# A nanobody against a putative Se/S carrier domain

An arginine on one of the target's helices offered a binder several kinds of chemistry at once: a positive charge, hydrogen-bond donors and a long hydrocarbon stem. The target was a bacterial putative Se/S carrier protein-like domain-containing protein, possibly represented here by a single domain.

Target sequence: MNEEYAVVLVHSTSHAIRGERLLSGAGVPCRLIPVPRYLSSDCGSCIRIKSGDSERAESLLRDGGVGVEAVKPYGPL

Starting nanobody (VHH) sequence: QLQLVESGGGLVQAGGSMRLSCAASRNISTYAVGWHRQAPGKQRELVAKILLSYIEYADSVKGRFTISRDNTKNTVYLQMNSLKVEDTAVYYCAAYDFDTDEDYWGQGTQVTVSS

Predicted complex (target, then binder):
């Protein structure tokens, strides 16, 4: 229910690592986490951010050459 | 190998202005680029940083200094206004490559603010 956080889904784990570095360097609080199972059956990493930062994070990532596949709500289930 | 060359330093009276330039030997448009300074006997400190649309300033320079860049010239600038004696330092340009996790540093340019 709580939509305080969102996850940024990216092309690969290497994109997630690069993206986390970029967002951290731009002052966006974020953390690498495993992709939640309810979003994908594949193993991988994504970037957890605050929901209020979604547009800013997406813009920074795209401008920095990190392709964003999707931004989805994240919360405990 | 990335090379950074600072220029524009010198002597200026308090209250004056000065513009520093950091010329890169190749494209740095996706790098985090920052100006740092080190006064005698003090630790090096971040003054301003630019990364894409993100800009950050040290509290001591907010409202007085402006960082900008011209990606067509591979150059980052620091416009310093309302200079104070406390701004006297060697100013260094630094660039960080997210792909290689490596920092690159220039040789520094001296800024001296006289009262």
């Amino acid at each position: 229910m709580n939509e305080e956080y969102a996850v940024v889904l990216v092309h690969s784990t290497s994109h997630a690592i690069r993206g986390e570095r970029l967002l951290s360097g731009a002052g966006v609080p974020c953390r690498l986490i495993p992709v939640p199972r309810y979003l994908s059956s594949d193993c991988g990493s994504c970037i957890r951010i605050k929901s209020g930062d979604s547009e800013r994070a997406e813009s920074l990532l795209r401008d920095g050459g990190v392709g964003v596949e999707a931004v989805k709500p994240y919360g405990p289930l | 190998q990335l090379q950074l060359v600072e220029s524009g330093g010198g002597l200026v009276q308090a209250g004056g202005s000065m513009r520093l330039s950091c010329a890169a030997s190749r494209n740095i448009s996706t790098y985090a680029v920052g100006w740092h300074r080190q006064a005698p006997g003090k630790q090096r400190e971040l003054v301003a940083k630019i990364l894409l649309s993100y800009i950050e300033y040290a509290d001591s320079v907010k409202g007085r200094f402006t960082i900008s860049r011209d990606n067509t010239k591979n150059t980052v600038y620091l416009q310093m206004n309302s200079l104070k004696v406390e701004d006297t330092a060697v100013y260094y340009c630094a660039a960080y490559d997210f792909d290689t996790d490596e920092d690159y540093w220039g040789q520094g340019t001296q800024v001296t603010v006289s009262s």

That arginine was the target's Arg21, with residues numbered sequentially along each chain rather than by an antibody scheme. All structures and binding outcomes described here came from computational prediction, and none was measured. Each round was compared with the reference, meaning the best design up to that point. The first reference was the starting nanobody, which could not be placed reliably on the target.

## CDR2 and CDR1

In round 1, the binder mutation p.Leu52Asp in CDR2 was predicted to weaken binding. It exchanged a hydrophobic side chain for a negatively charged one, which is costly to bury. Neither version had a dependable position on the target, however, so no contact could explain the result. Leu52 stayed.

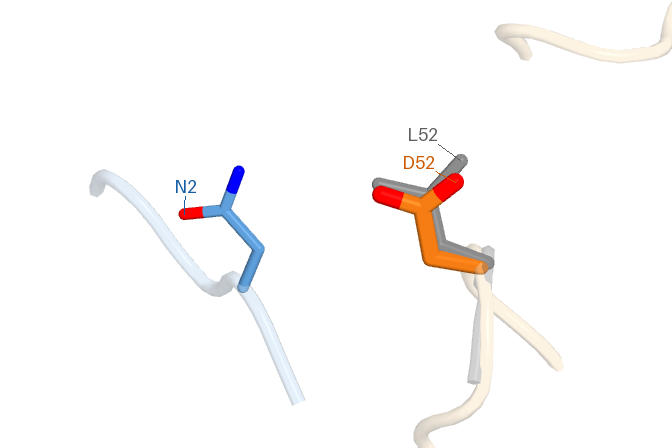
The p.Leu52Asp mutation near target Asn2, with the old binder laid onto the new pose, the old side chain gray, the new one orange and the target blue. Dashes in these pictures mark polar contacts in a single prediction; the description keeps to bonds found in a majority of the models.

Round 2 tried p.Tyr54Ile, also in CDR2, and predicted binding weakened. An aromatic ring and its hydroxyl gave way to a smaller, branched side chain. Placement was uncertain both before and after, leaving the cause open, and the mutation was dropped.

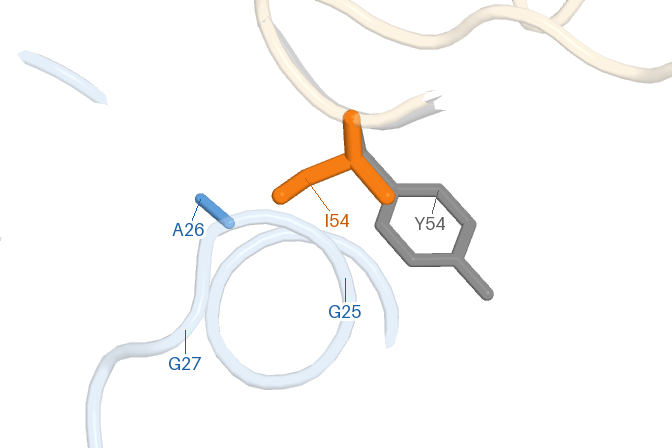
The p.Tyr54Ile mutation beside target Gly25, Ala26 and Gly27, with the old binder laid onto the new pose.

The CDR1 mutation of round 3, p.Thr30Ile, was predicted to strengthen binding. The nanobody now took up a well-defined position, with its Ile30 resting against target Gly64. Threonine and isoleucine both branch close to the backbone, but isoleucine is larger and lacks the hydroxyl. It may have been better at covering the surface that a glycine, having no side chain, leaves exposed. This design became the reference.

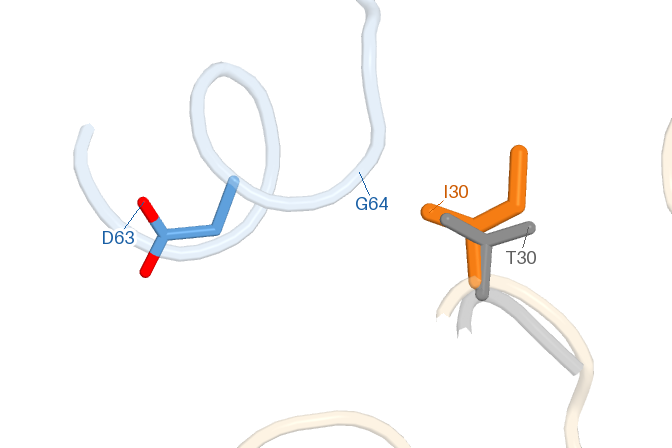
The p.Thr30Ile mutation with target Asp63 and Gly64.

Round 4 combined p.Lys49Gly and p.Tyr54Asn in CDR2, a pair predicted to weaken binding greatly. In the reference, binder Lys49 hydrogen-bonded to the backbone of target Gly25, and binder Tyr54 lay against target Ala26. The variant had no reliable placement. Glycine could not supply the lysine's side-chain bond, and asparagine offered less packing surface than tyrosine, but the two effects could not be separated. Both mutations were discarded.

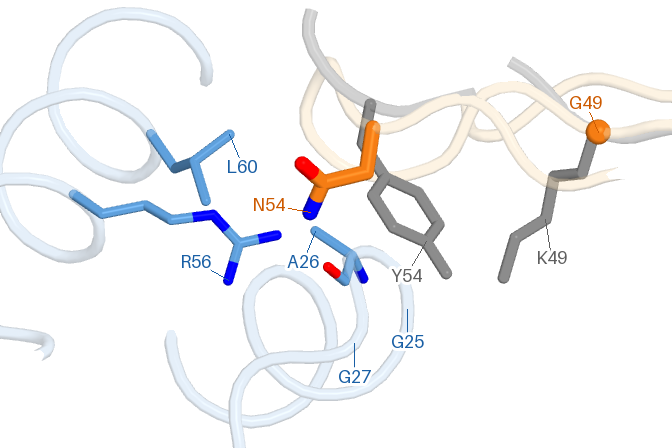
The p.Lys49Gly and p.Tyr54Asn variant laid onto the earlier pose, with target Gly25, Ala26, Gly27, Arg56 and Leu60.

## Around target Arg21 and Leu22

In round 5, p.Ala32Ser in CDR1 and p.Tyr96Trp in CDR3 were together predicted to strengthen binding greatly. Binder position 32 made no lasting contact with the target in either form. Binder Tyr96 had only grazed target Arg21, whereas Trp96 packed against it. Further contacts appeared between binder Leu51 and target Leu22, and between binder Phe98 and target Gly64.

Tryptophan's broad, electron-rich ring is a good partner for arginine, which made it the more obvious explanation. Neither mutation was tested alone, though, and Ser32 could have helped indirectly through loop shape. Both were carried forward in the new reference.

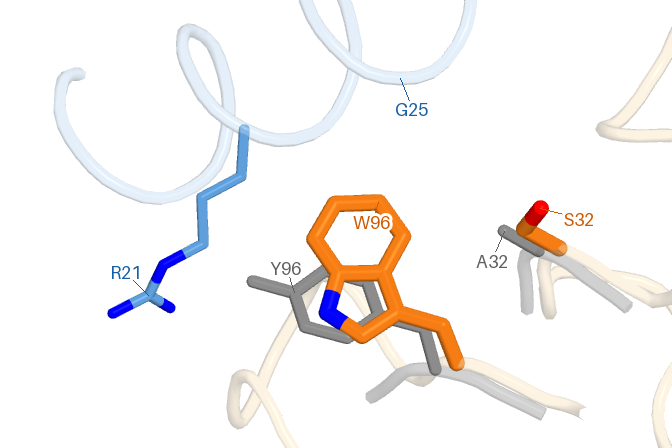
The p.Ala32Ser and p.Tyr96Trp mutations with target Arg21 and Gly25.

Round 6 paired p.Leu52Asp with p.Trp96Met, and predicted binding weakened sharply. Binder Leu52 had been nestled against target Leu22 and Asp63, and binder Trp96 against target Arg21, but the variant could not be placed with confidence. An aspartate would plausibly be unwelcome between a hydrophobic residue and another acid, while methionine had no ring to offer the arginine. Either could have been responsible, and neither was kept.

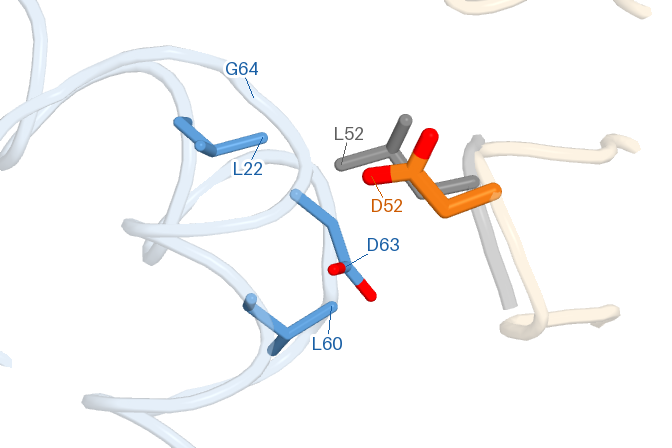
The p.Leu52Asp mutation laid onto the earlier pose, among target Leu22, Leu60, Asp63 and Gly64.

With p.Thr100Asp in CDR3, round 7 was predicted to weaken binding greatly. Binder Thr100 had only brushed target Arg21. An acid there might have seemed a natural partner for the arginine, yet the complex lost its defined arrangement. So faint an original contact did not explain so large an effect. Thr100 was retained.

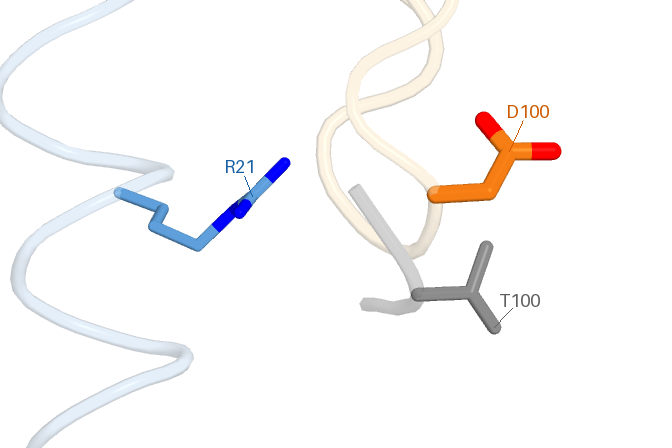
The p.Thr100Asp mutation near target Arg21.

## CDR3 beside target Arg18

Round 8 introduced p.Asp99Arg, which was predicted to strengthen binding greatly. Binder Asp99 had packed against target Arg18 and formed a salt bridge with it, while its backbone hydrogen-bonded to target Arg21. Arg99 kept the packing and the backbone bond but gave up the salt bridge, putting like charges side by side. The contacts did not account for the gain, although arginines can stack through their flat ends. The Arg99 design became the reference.

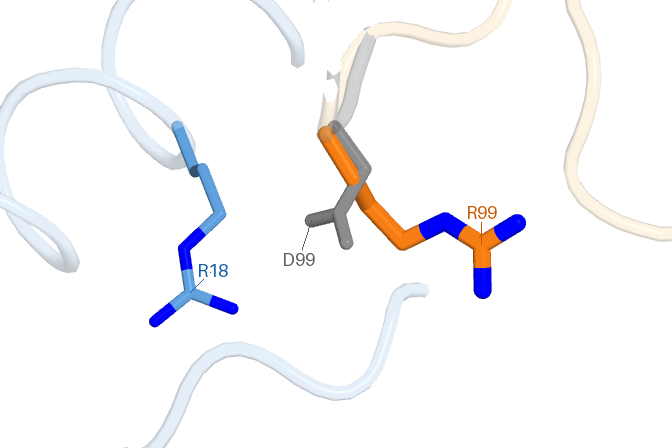
The p.Asp99Arg mutation beside target Arg18.

At the same position, p.Arg99Phe in round 9 was predicted to weaken binding by a wide margin. Phenylalanine preserved both the packing against target Arg18 and the backbone bond to target Arg21, so no missing contact explained the drop. One possibility was that a rigid, nonpolar ring suited these charged surroundings poorly. The reference kept Arg99.

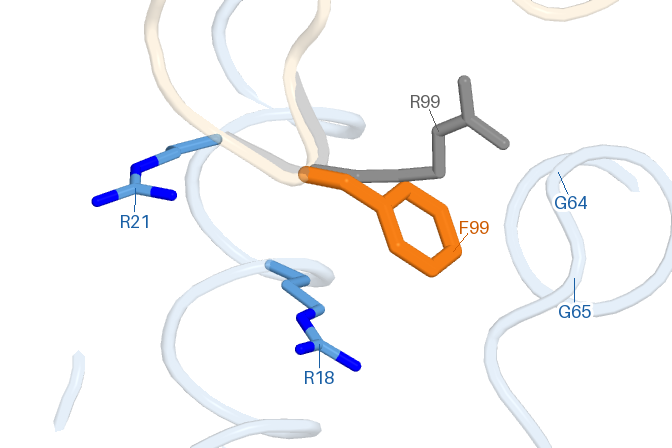
The p.Arg99Phe mutation with target Arg18, Arg21, Gly64 and Gly65.

Round 10 tested p.Arg99Gln and left predicted binding about the same. Glutamine met target Arg18 and Arg21 just as arginine had. Because it is fairly long, flexible and polar but uncharged, the result suggested that a positive charge was not required here. The reference did not change.

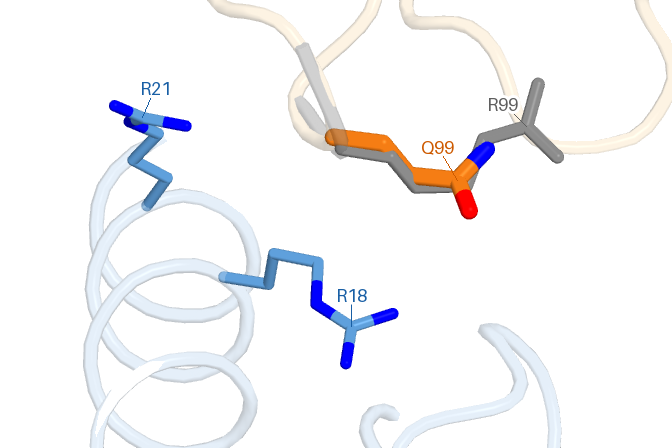
The p.Arg99Gln mutation with target Arg18 and Arg21.

## Along the helix from target Arg18 to the Gly27 loop

In round 11, p.Phe98Tyr was predicted to weaken binding. Binder Phe98 sat among target Arg18, Arg21, Leu22 and Gly64, with a hydrogen bond from its backbone to that same Arg21. Tyrosine kept all of this and added a hydrogen bond to the backbone of target Gly64. A hydroxyl must shed water and find room at an interface, and the new bond may not have repaid that cost. Phe98 stayed.

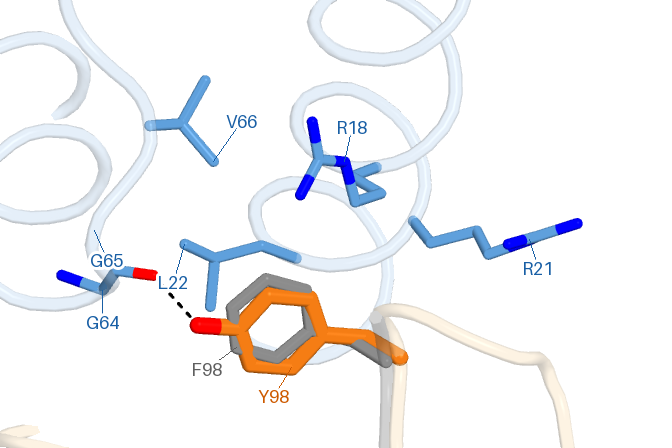
The p.Phe98Tyr mutation among target Arg18, Arg21, Leu22, Gly64, Gly65 and Val66.

Round 12 made the CDR2 mutations p.Lys49Tyr and p.Tyr54Leu, and modelled binding became far weaker. The reference had a hydrogen bond from binder Lys49 to the backbone of target Gly25, with binder Tyr54 lying across target Ala26 and Gly27. The variant had no trustworthy position. Although CDR2 still carried a tyrosine, it had lost both the flexible amine at 49 and the ring at 54, and this round could not tell their roles apart. The pair was rejected.

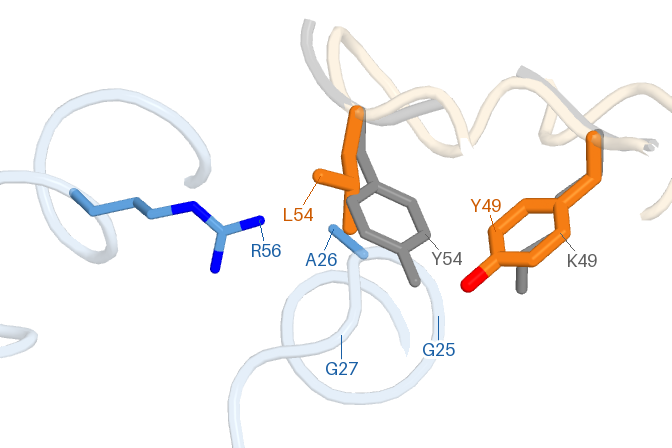
The p.Lys49Tyr and p.Tyr54Leu variant laid onto the earlier pose, with target Gly25, Ala26, Gly27 and Arg56.

The mutation in round 13, p.Phe98Met, was predicted to weaken binding severely. The binder's phenylalanine had spanned from target Arg18, Arg21 and Leu22 across to target Gly64, and with methionine the placement became uncertain. Both side chains are hydrophobic, so the flat, rigid shape of the ring probably mattered as well. The mutation was set aside.

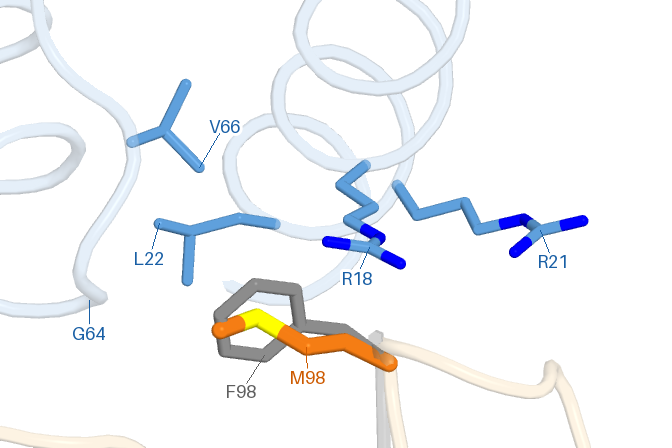
The p.Phe98Met mutation with target Arg18, Arg21, Leu22, Gly64 and Val66.

Round 14 joined p.Phe98Tyr to p.Arg99Asp, which together were predicted to weaken binding greatly. Binder Tyr98 again bonded to the backbone of target Gly64, but no longer packed against target Arg18. Binder Asp99 restored the salt bridge to that arginine, and binder Leu52 gained contact with target Gly64. Despite these additions, the outcome agreed with rounds 8 and 11, where each residue had separately been the less favored choice. Neither was adopted.

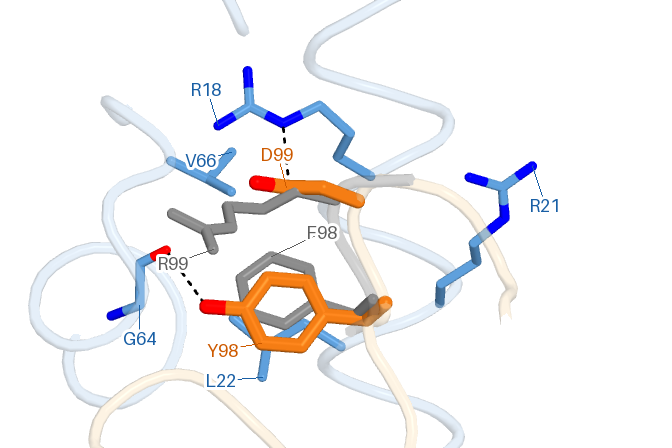
The p.Phe98Tyr and p.Arg99Asp mutations with target Arg18, Arg21, Leu22, Gly64 and Val66.

Tested alone in round 15, p.Tyr54Leu was predicted to weaken binding greatly. The tyrosine had covered target Ala26 and Gly27, and without it the nanobody had no settled position. Such small residues present a shallow surface, which probably suited a flat ring better than a branched side chain. This mutation was thus enough for a loss like that of round 12, leaving the importance of binder Lys49 unresolved. The reference kept Tyr54.

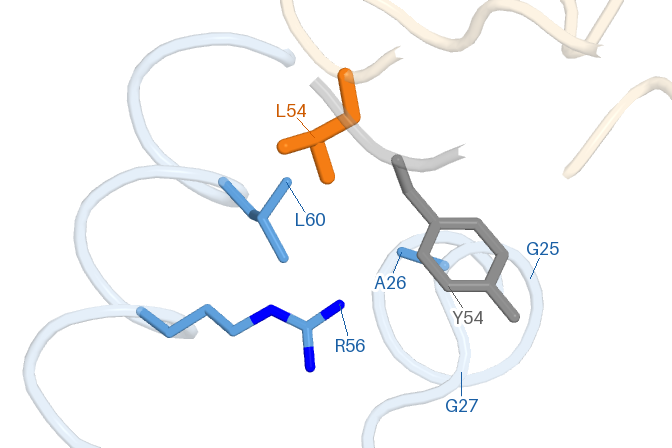
The p.Tyr54Leu variant laid onto the earlier pose, with target Gly25, Ala26, Gly27, Arg56 and Leu60.

## The charged residues of CDR3

Round 16 brought p.Asp101Tyr, and predicted binding weakened steeply. Binder Asp101 had rested against target Arg21. Tyrosine did so too and added a hydrogen bond, but over in CDR2, binder Leu52 lost contact with target Leu60. The bulkier side chain may have shifted the nanobody, or the negative charge near the arginine may have been missed. Asp101 remained in the reference.

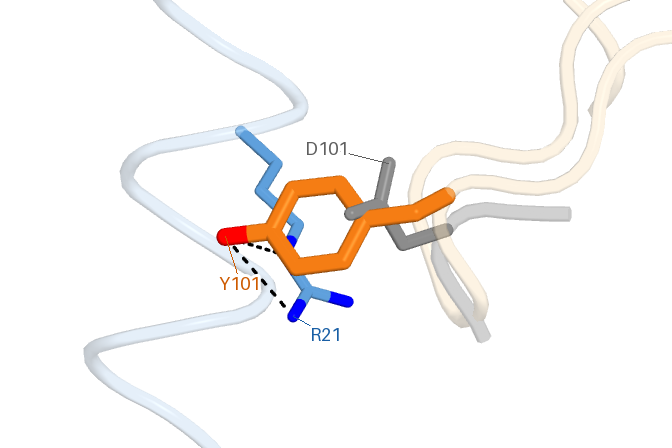
The p.Asp101Tyr mutation beside target Arg21.

In round 17, p.Arg99Ser was predicted to weaken binding. Serine still touched target Arg18 and kept the backbone bond to target Arg21, so the contacts again gave no explanation. At this position, arginine and glutamine had fared best, serine less well, and aspartate and phenylalanine far less well. That pattern suggested a preference for long, flexible, polar side chains without negative charge. The binder kept Arg99.

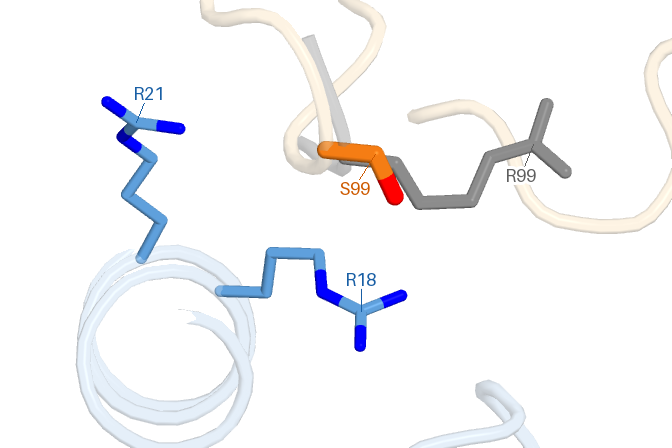
The p.Arg99Ser mutation with target Arg18 and Arg21.

The charge reversal of round 18, p.Asp101Lys, was predicted to weaken binding greatly. Where aspartate had lain against target Arg21, lysine left the complex without a reliable arrangement. Repulsion was plausible, but neutral tyrosine had also fared poorly, so loss of the small acidic side chain better fitted both results. The mutation was not retained.

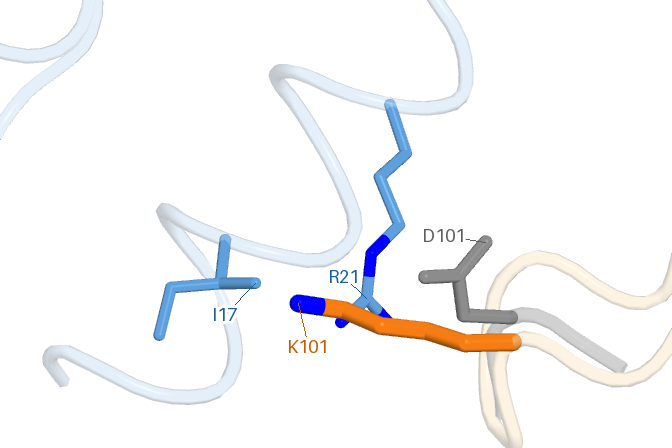
The p.Asp101Lys variant laid onto the earlier pose, with target Ile17 and Arg21.

## CDR2 over target Leu22

Round 19 tried p.Leu51Thr, which was predicted to weaken binding sharply. Binder Leu51 had covered target Leu22, Gly25 and Ala26, a largely nonpolar patch of helix, and the variant could not be positioned dependably. Threonine is shorter and carries a hydroxyl, so it probably covered this patch less well. The reference kept Leu51.

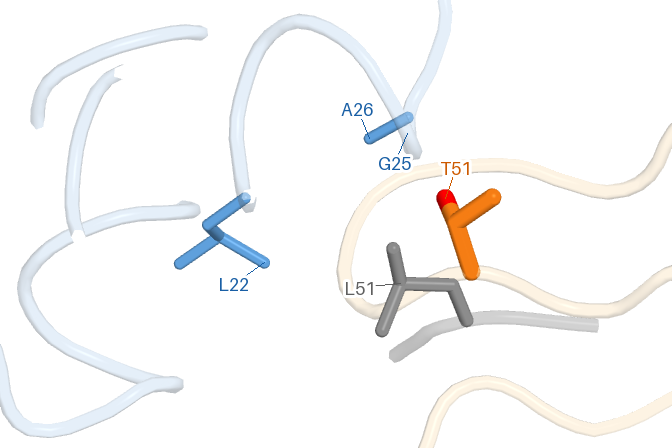
The p.Leu51Thr variant laid onto the earlier pose, with target Leu22, Gly25 and Ala26.

## The whole interface

The best design overall was the reference established in round 8, carrying p.Thr30Ile, p.Ala32Ser, p.Tyr96Trp and p.Asp99Arg. It had a confidently modelled interface and was predicted to bind far more strongly than the starting nanobody.

Final sequence: QLQLVESGGGLVQAGGSMRLSCAASRNISIYSVGWHRQAPGKQRELVAKILLSYIEYADSVKGRFTISRDNTKNTVYLQMNSLKVEDTAVYYCAAWDFRTDEDYWGQGTQVTVSS

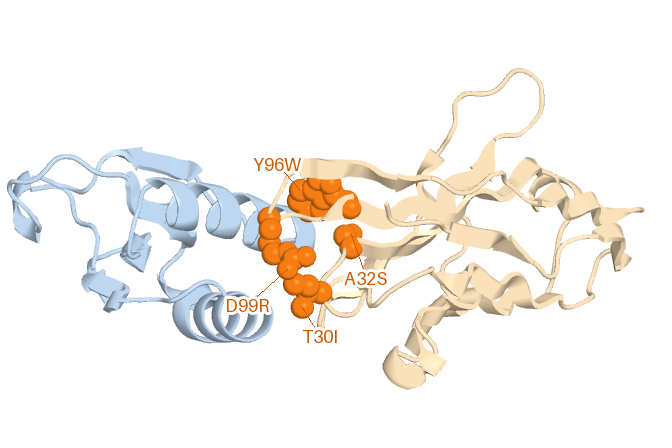
The final complex, with the target pale blue, the binder pale orange and the side chains that differ from the start as orange spheres.

In CDR2, the predictions favored nonpolar and aromatic coverage: binder Leu51 over target Leu22, Gly25 and Ala26, binder Leu52 against target Leu22, Leu60 and Asp63, and the ring of binder Tyr54 across target Ala26 and Gly27. Binder Lys49 reached the backbone of target Gly25 but was never mutated alone. In CDR1, isoleucine was favored over threonine at 30, although it was not among the final contacts.

In CDR3, they favored surrounding target Arg21, with a plain phenyl ring at binder position 98, a long polar side chain such as arginine or glutamine at 99, and aspartate at 101. Tryptophan at 96 belonged to this group too, though its support came only from paired mutations.

The predictions argued against shorter polar replacements for the CDR2 leucines, aliphatic residues at 54, tyrosine or methionine at 98, aspartate at 99 or 100, phenylalanine or serine at 99, and tyrosine or lysine at 101. On this surface, an extra hydrogen bond or salt bridge was no guarantee of stronger predicted binding.